The target was coenzyme PQQ synthesis protein D from Micromonosporaceae, or possibly one domain of it: MRVRLEQGIVARVTRNGQLELISERSGLRYRFGATAAAMWIALQQQGGSLEQAAGVLAWQWSADPVATRRDFDVWLEDMLRAGLVRVE

The starting design was a 91-residue helical minibinder: MELEELLYELLKEISPEQADKIIRKLHRVARKSSDEDKERLYQIIVLLYYEVSQGKPEELAEDIANLASGLSPEVKEKVYDIVKEVIEESQ

The two are predicted to dock like this:
């Protein structure tokens, strides 16, 4: 399973370490905290692979892999519902 | 030496291995920290994780130091010690 930004959505990590997604179509900006930024960065480093990104993040944060994957899934569901990402 | 200056020394020639080591150590500190310090440490971690490619070590050092200035004194000291340790190990 691979996660991609929807068409017309751009992402940036802000200078204070947060995640911002911007819809080019509507101009709406969605701001997320540092945990979401870390999840997003892990996804980019793993080519959008959800499973590999969750594993890498759990290892780096010394966290339980099952709990980390569940946090990823909750975040992903929110992003899908908001139309900000798509699954391939 | 002030934290910003120490961070600049680290960041001007930071390797991926050094960045990973610092991120892991900071995360361990964050797990044991208050909610406020924890979020601020996560912001620092994200900057290290993402902005290594920014190519402006002076700006990154300033941004991280500004975030660290709001940490409790105990946690700020741990951040300082971690950065110093990683620099000294690469000497």
């Amino acid at each position: 399973m691979r996660v991609r930004l929807e068409q017309g959505i751009v992402a940036r990590v802000t200078r204070n370490g947060q995640l911002e997604l911007i819809s080019e179509r509507s101009g709406l900006r969605y701001r997320f905290g540092a945990t979401a930024a870390a999840m997003w960065i892990a996804l980019q480093q793993q080519g959008g692979s959800l499973e590999q990104a969750a594993g890498v993040l759990a290892w780096q944060w010394s966290a339980d892999p099952v709990a980390t994957r569940r946090d990823f899934d909750v975040w992903l569901e929110d992003m899908l519902r908001a139309g900000l990402v798509r699954v391939e | 030496m002030e934290l910003e200056e120490l961070l600049y020394e680290l960041l001007k020639e930071i390797s991926p291995e050094q960045a990973d080591k610092i991120i892991r150590k900071l995360h361990r500190v964050a797990r044991k920290s208050s909610d406020e310090d924890k979020e601020r440490l996560y912001q620092i971690i994200v900057l290290l994780y993402y902005e290594v490619s920014q190519g402006k070590p002076e700006e990154l050092a300033e941004d991280i130091a500004n975030l660290a200035s709001g940490l409790s004194p105990e946690v700020k000291e741990k951040v300082y010690d971690i950065v110093k340790e990683v620099i000294e190990e690469s000497q």

The site on the target combined a strand and loop, from Val13 to Gln18, with a largely nonpolar helical face bearing Ala34, Ala37, Ala38 and Ile41, and a neighbouring stretch containing Trp59, Gln60 and Trp61. The binder laid its third helix across the middle of this surface. Its second helix ran beside the tryptophans, and Asp63 in its fourth formed a salt bridge with the target's Arg15. All structures and effects described here come from computation, and although plausible, they have not been verified by measurement. Each design was made from the best one so far, called the parent, and compared with it.

The first design carried Ser53Ala, at a third-helix position with no lasting contact with the target. It was predicted to bind worse, and the starting design remained the parent. The complex could not be modelled reliably, and the contacts offered no explanation for the loss.

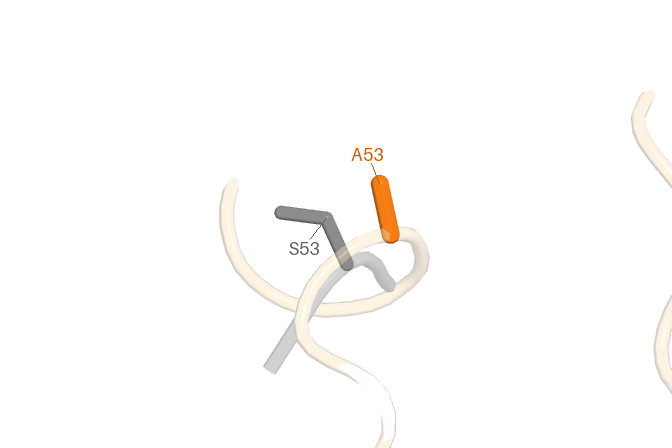
Ser53Ala, with no target residue near enough to draw; close-ups show the old side chain in gray, the new one in orange and target residues in blue. Each close-up shows one of several predicted models, with close polar atoms joined by dashes; the discussion ignores those that don't recur across predictions.

Tyr42Leu/Tyr49Gly replaced two aromatic residues in the same helix. Tyr42 had rested against the target's Trp61, while Tyr49 had touched its Ile41 and hydrogen-bonded to its Gln45 and Gln60. The pair was predicted to boost binding greatly and became the parent. Leu42 kept the contact with Trp61, whereas Gly49 made no steady contact. The binder's Leu47 gained a contact with the target's Asn16, although hydrogen bonds from the binder's Asp20 and Arg31 disappeared. Removing bulk may have let the helix settle more comfortably, but neither substitution could be credited separately.

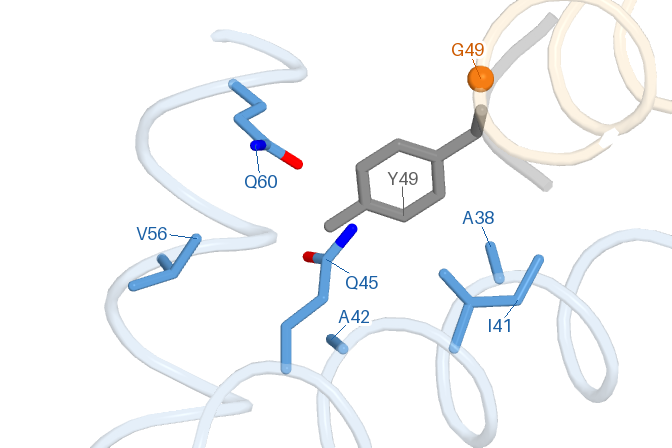
Tyr49Gly, with the target's Ala38, Ile41, Gln45 and Gln60 among the residues drawn.

Next came Leu42Pro/Leu67Val, at leucines that lay against the target's Trp61 and Asn16, respectively. Predicted binding diminished sharply, and the design was dropped. No dependable binding arrangement emerged. Proline lacks the backbone NH needed for helical hydrogen bonding and may have distorted the central helix, though the shorter valine could also have contributed.

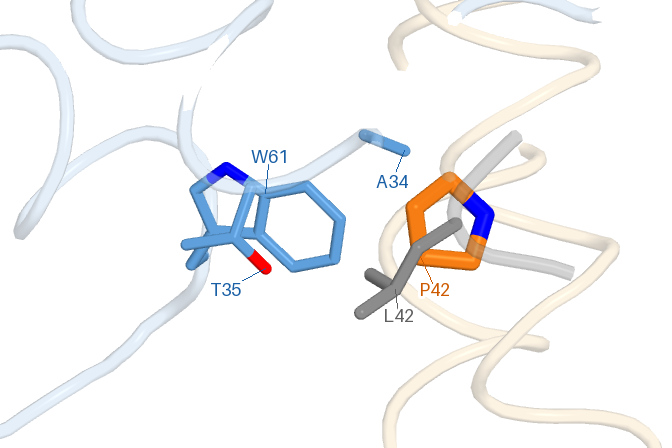
Leu42Pro beside the target's Ala34, Thr35 and Trp61.

Val52Lys changed a third-helix residue that had no persistent partner on the target. This design was predicted to bind better and was carried forward. Lys52 made no steady contact either, but the binder's Gln43 now touched the target's Gly17. The benefit was presumably indirect, perhaps because lysine suits a helix better than β-branched valine does.

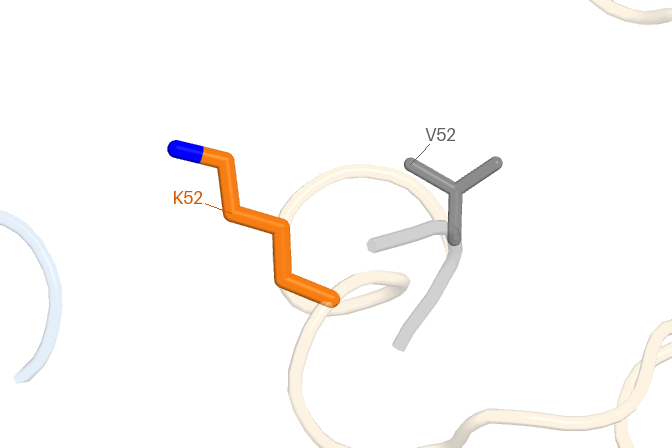
Val52Lys, with the old binder laid onto the new pose and no target residue within drawing range.

In Tyr50Glu/Leu67Gln, the binder gave up a ring that covered the target's Val13 and Ile41, along with the leucine beside the target's Asn16. The prediction was for much worse binding, so the parent stayed. The model could not place this binder with confidence. A carboxylate may have been poorly suited to the nonpolar Val13 and Ile41, but its effect could not be separated from that of the polar glutamine at position 67.

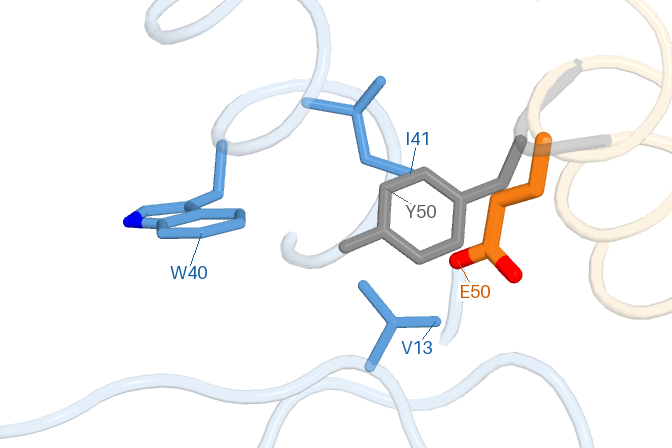
Tyr50Glu laid onto the earlier design's pose, near the target's Val13, Trp40 and Ile41.

Gln43Glu/Tyr50Phe altered the same tyrosine together with Gln43, which had hydrogen-bonded to the backbone of the target's Asn16 and touched Asn16, Gly17 and Gln18. These substitutions were predicted to diminish binding greatly and were not kept. Phe50 preserved the contacts with Val13 and Ile41. Glu43 touched the target's Asn16 and Ala34 and hydrogen-bonded to its Gln18, but the backbone bond was gone. Glutamine can donate a hydrogen bond and charged glutamate cannot, which may explain the loss, although the missing tyrosine hydroxyl might also have mattered.

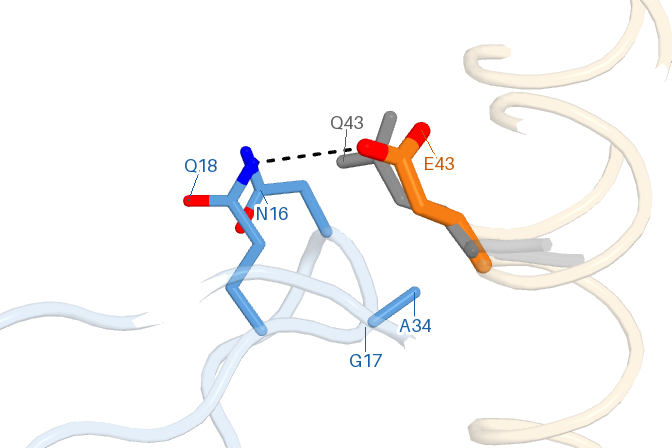
Gln43Glu among the target's Asn16, Gly17, Gln18 and Ala34.

The following design was Asp20Asn/Val46Ala. Asp20, in the second helix, only grazed the target's Trp59, while Val46 sat against its Gly17, Ala34, Ala37 and Ala38. Far worse binding was predicted, and the parent was retained. The position of the binder became uncertain. Glycine and alanines offer a shallow surface that relies on the partner to fill it, so trimming valine may have left a gap, though the asparagine could not be excluded on this comparison.

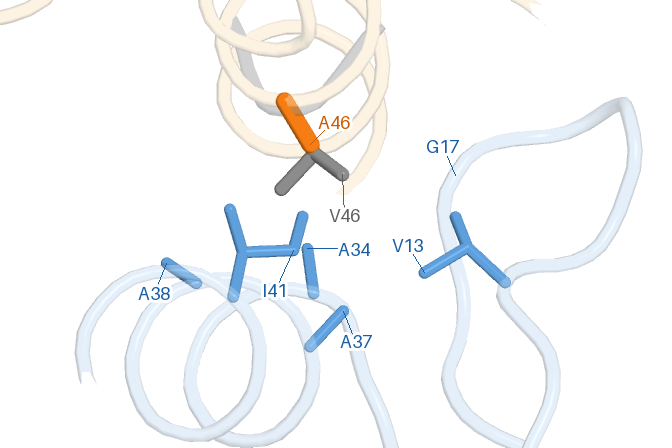
Val46Ala laid onto the earlier design's pose, with the target's Gly17, Ala34, Ala37 and Ala38 among its neighbours.

Gly49Met put a side chain where the binder had only brushed the target's Gln45. It was predicted to boost binding, and this design became the parent. Met49 reached the target's Ala38 and Ile41. In the second helix, the binder's Asp20 regained its hydrogen bond to the target's Gln60, Ile23 met that same glutamine, and Arg31 bonded to the backbone of the target's Trp61; the binder's Gln43 lost touch with the target's Gln18. Flexible, nonpolar methionine probably filled the space more easily than the original rigid tyrosine had, and it also favors a helix more than glycine does.

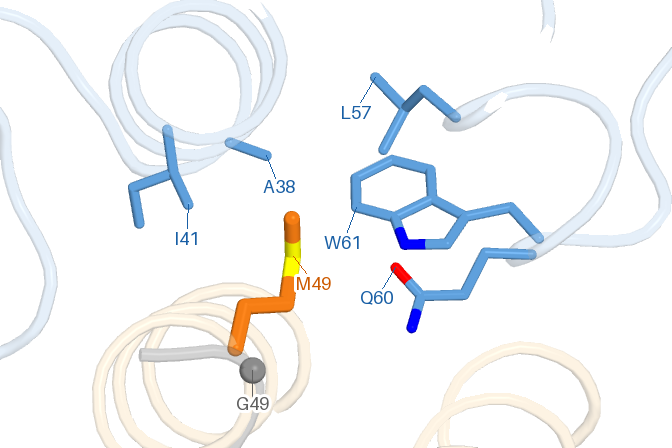
Gly49Met with the target's Ala38, Ile41, Leu57, Gln60 and Trp61.

Ser53Ala was then made in this parent, where the serine still had no steady contact. Predicted binding was essentially unchanged, and the serine stayed. Ala53 did not engage the target, and the newly gained contacts of the binder's Ile23 and Arg31 lapsed without evident cost. The earlier penalty for this substitution thus seemed to depend on the surrounding design.

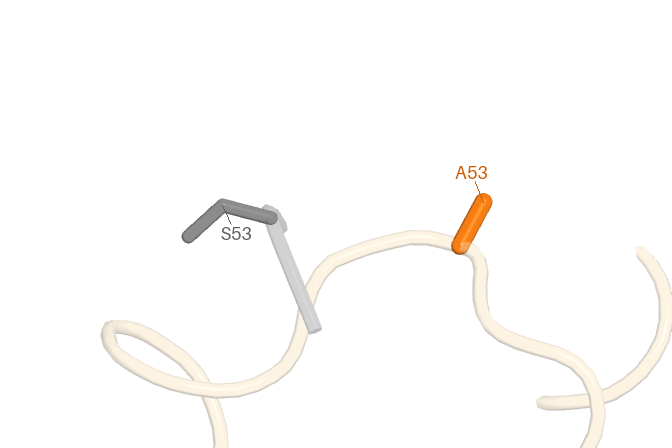
Ser53Ala, with the old binder laid onto the new pose and no target residue close enough to show.

Arg24Ser/His27Asp changed the second helix. Arg24 had lain along the target's Trp59 and Gln60, and His27 had both touched the target's Trp61 and hydrogen-bonded to its backbone. The design was predicted to bind much worse and was discarded. Ser24 scarcely reached Gln60, while Asp27 stayed against Trp61 without the hydrogen bond. The shorter side chains probably sacrificed both coverage of the tryptophans and a backbone anchor, in unknown proportions.

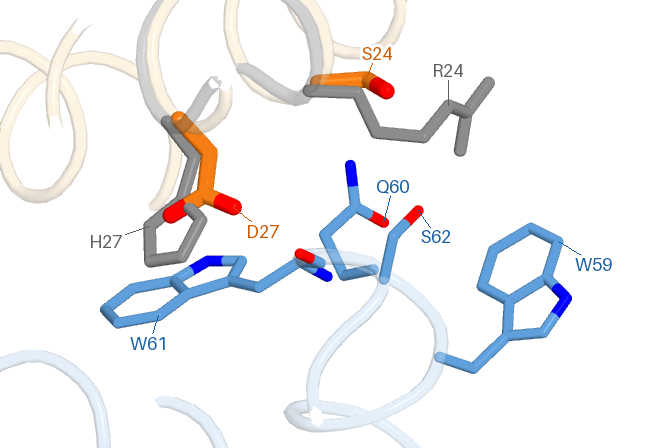
Arg24Ser/His27Asp opposite the target's Trp59, Gln60, Trp61 and Ser62.

Tyr50Lys/Ile87Tyr paired replacement of the ring over the target's Val13 and Ile41 with a fifth-helix substitution away from the interface. Together they were predicted to boost binding, and both were adopted. Lys50 no longer touched Ile41, but it lay against Val13 and hydrogen-bonded to that residue's backbone. The binder's Gln43 also picked up a nonbonded contact with the target's Asn16, while Tyr87 made no steady contact. Lysine may have suited this strand because its hydrocarbon stem can cover a valine while its amino group donates to a carbonyl, something glutamate and phenylalanine cannot do. An indirect contribution from Tyr87 remained possible.

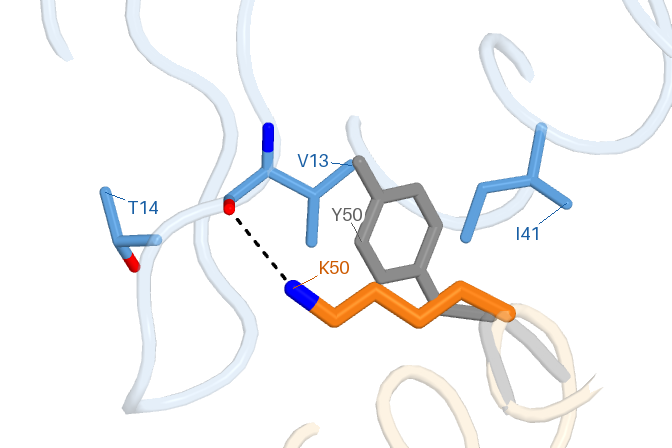
Tyr50Lys near the target's Val13, Thr14 and Ile41.

Arg28Lys exchanged basic residues at a second-helix position with no regular target contact. It made no appreciable difference to predicted binding and was not taken up. Lys28 likewise stayed clear of the target, consistent with a position indifferent to which positive side chain it carried.

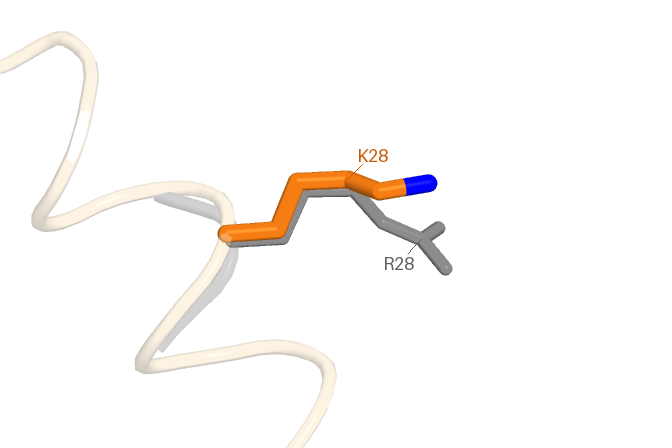
Arg28Lys, with no target residue near enough to appear.

Ile23Tyr/Val46Trp enlarged two binder residues, one against the target's Gln60 and the other against its Gly17, Ala34, Ala37 and Ala38. A large loss of binding was predicted, and the parent stood. No trustworthy model of the complex resulted. Tryptophan was probably too large for the shallow surface that valine occupied, though Tyr23 might also have crowded Gln60.

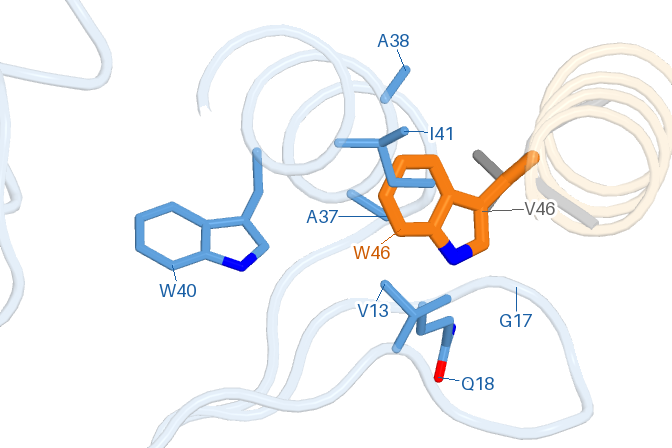
Val46Trp laid onto the earlier design's pose, amid target residues including Gly17, Ala37, Ala38 and Ile41.

Arg40Lys/Lys78Ile involved positions in the third and fifth helices, neither in sustained contact with the target. The design was predicted to bind about as well as the parent, which was kept. Both new residues also stayed out of the interface, the likely reason that even removing a charge mattered so little.

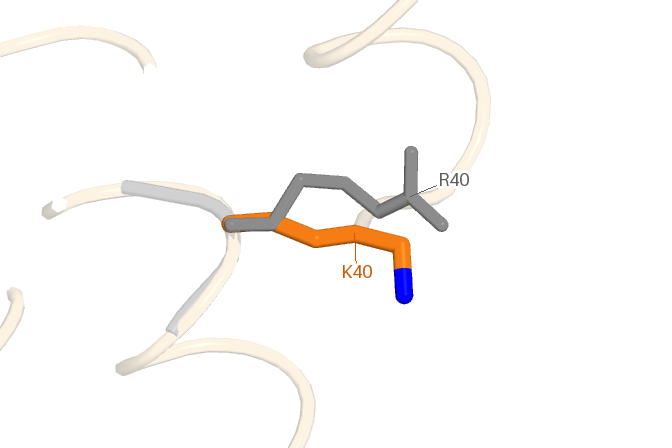
Arg40Lys, with no target residue in drawing range.

Met49Lys replaced a side chain that, in this parent, nestled among the target's Ala38, Ile41, Leu57 and Trp61. This single substitution was predicted to diminish binding severely, and methionine was retained. Lys49 hydrogen-bonded to the target's Gln60 but abandoned the nonpolar contacts. The binder's Asp20 and Ile23 lost their hold on Gln60, and its Ile45 parted from Trp61. Lysine resembles methionine in length and flexibility, so its charge was the likely problem, apparently less tolerable in this hydrophobic recess than having no side chain at all.

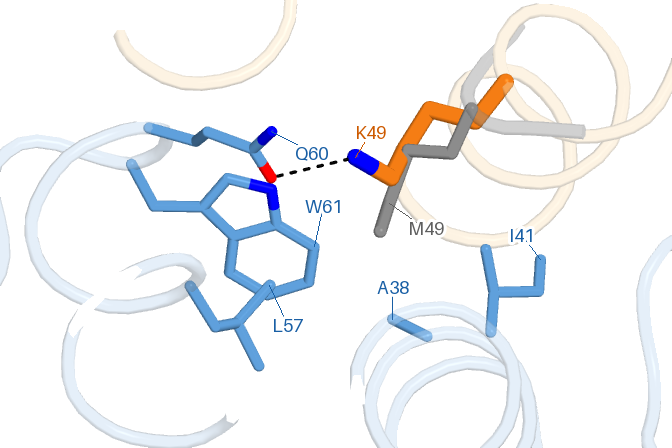
Met49Lys with the target's Ala38, Ile41, Leu57, Gln60 and Trp61.

Asp20Asn was next made alone, at a residue now hydrogen-bonded to the target's Gln60. Predicted binding held level, and the parent did not change. Asn20 kept the bond, suggesting that it did not require a charge. This also pointed to Val46Ala as the likelier cause of the earlier loss with Asp20Asn/Val46Ala, although the parents differed.

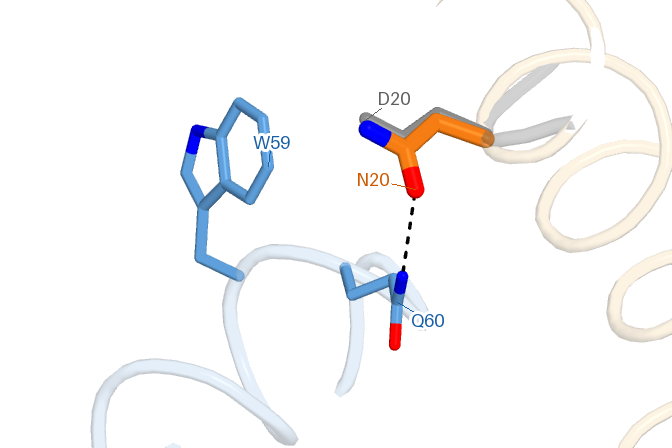
Asp20Asn beside the target's Trp59 and Gln60.

Asp20Asn/Leu48Val combined that replacement of Gln60's partner with a change at a third-helix leucine that had no steady target contact. The design was predicted to bind neither better nor worse and was not carried forward. Asn20 again bonded to Gln60 and also touched the target's Trp59, while Val48 remained outside the interface. The extra contact brought no evident benefit.

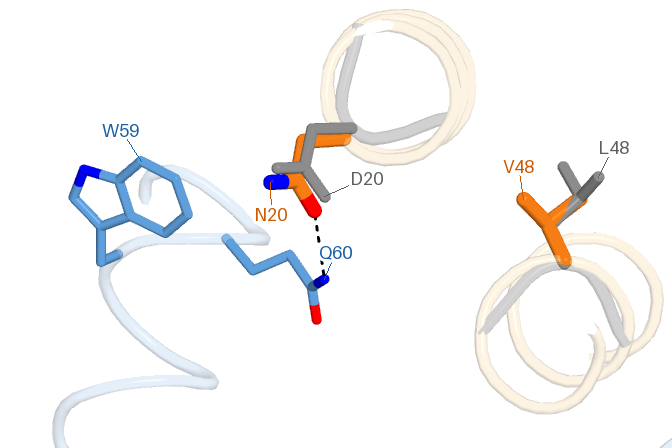
Asp20Asn/Leu48Val, with the target's Trp59 and Gln60.

The best design overall carried Tyr42Leu/Tyr49Met/Tyr50Lys/Val52Lys/Ile87Tyr relative to the start. Its interface was modelled with confidence, and it was predicted to bind far better than the starting design. Its sequence was: MELEELLYELLKEISPEQADKIIRKLHRVARKSSDEDKERLLQIIVLLMKEKSQGKPEELAEDIANLASGLSPEVKEKVYDIVKEVYEESQ

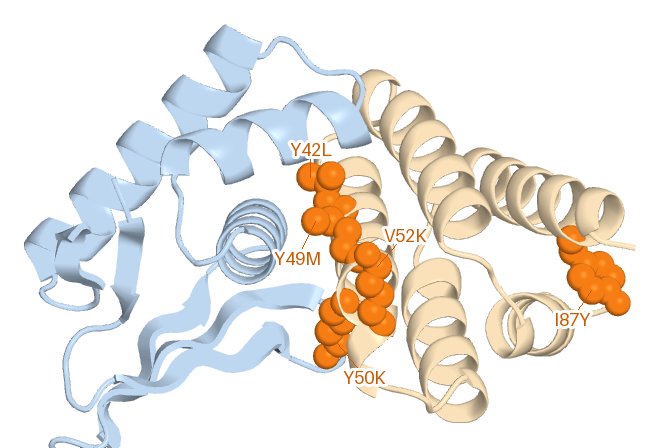
The whole final complex, with the target in pale blue, the binder in pale orange and side chains that differ from the start as orange spheres.

For this target, the predictions favored a central helix with well-fitted nonpolar side chains: leucine at binder position 42 and isoleucine at 45 against the target's Trp61, valine at 46 over its glycine and alanines, and methionine at 49 in the recess formed by its Ala38, Ile41, Leu57 and Trp61. Around this core they favored hydrogen bonds to the target's backbone, from the binder's Gln43 to Asn16, Lys50 to Val13 and His27 to Trp61. The binder's long Arg24 covered the target's Trp59, and either aspartate or asparagine at position 20 served its Gln60. The binder's Leu47, Asp63 and Leu67 held the target's Arg15 loop, though their individual worth was not established. Away from the interface, lysine was preferred to valine at position 52.

The clearest thing to avoid was lysine's charge at position 49. Evidence from paired substitutions also argued against shrinking or greatly enlarging residue 46, placing proline at 42, shortening residues 24 and 27, and putting acidic side chains at 27, 43 or 50. Overall, the predictions favored a snug, uncharged centre, with hydrogen-bond donors placed at its rim where the target's backbone was within reach.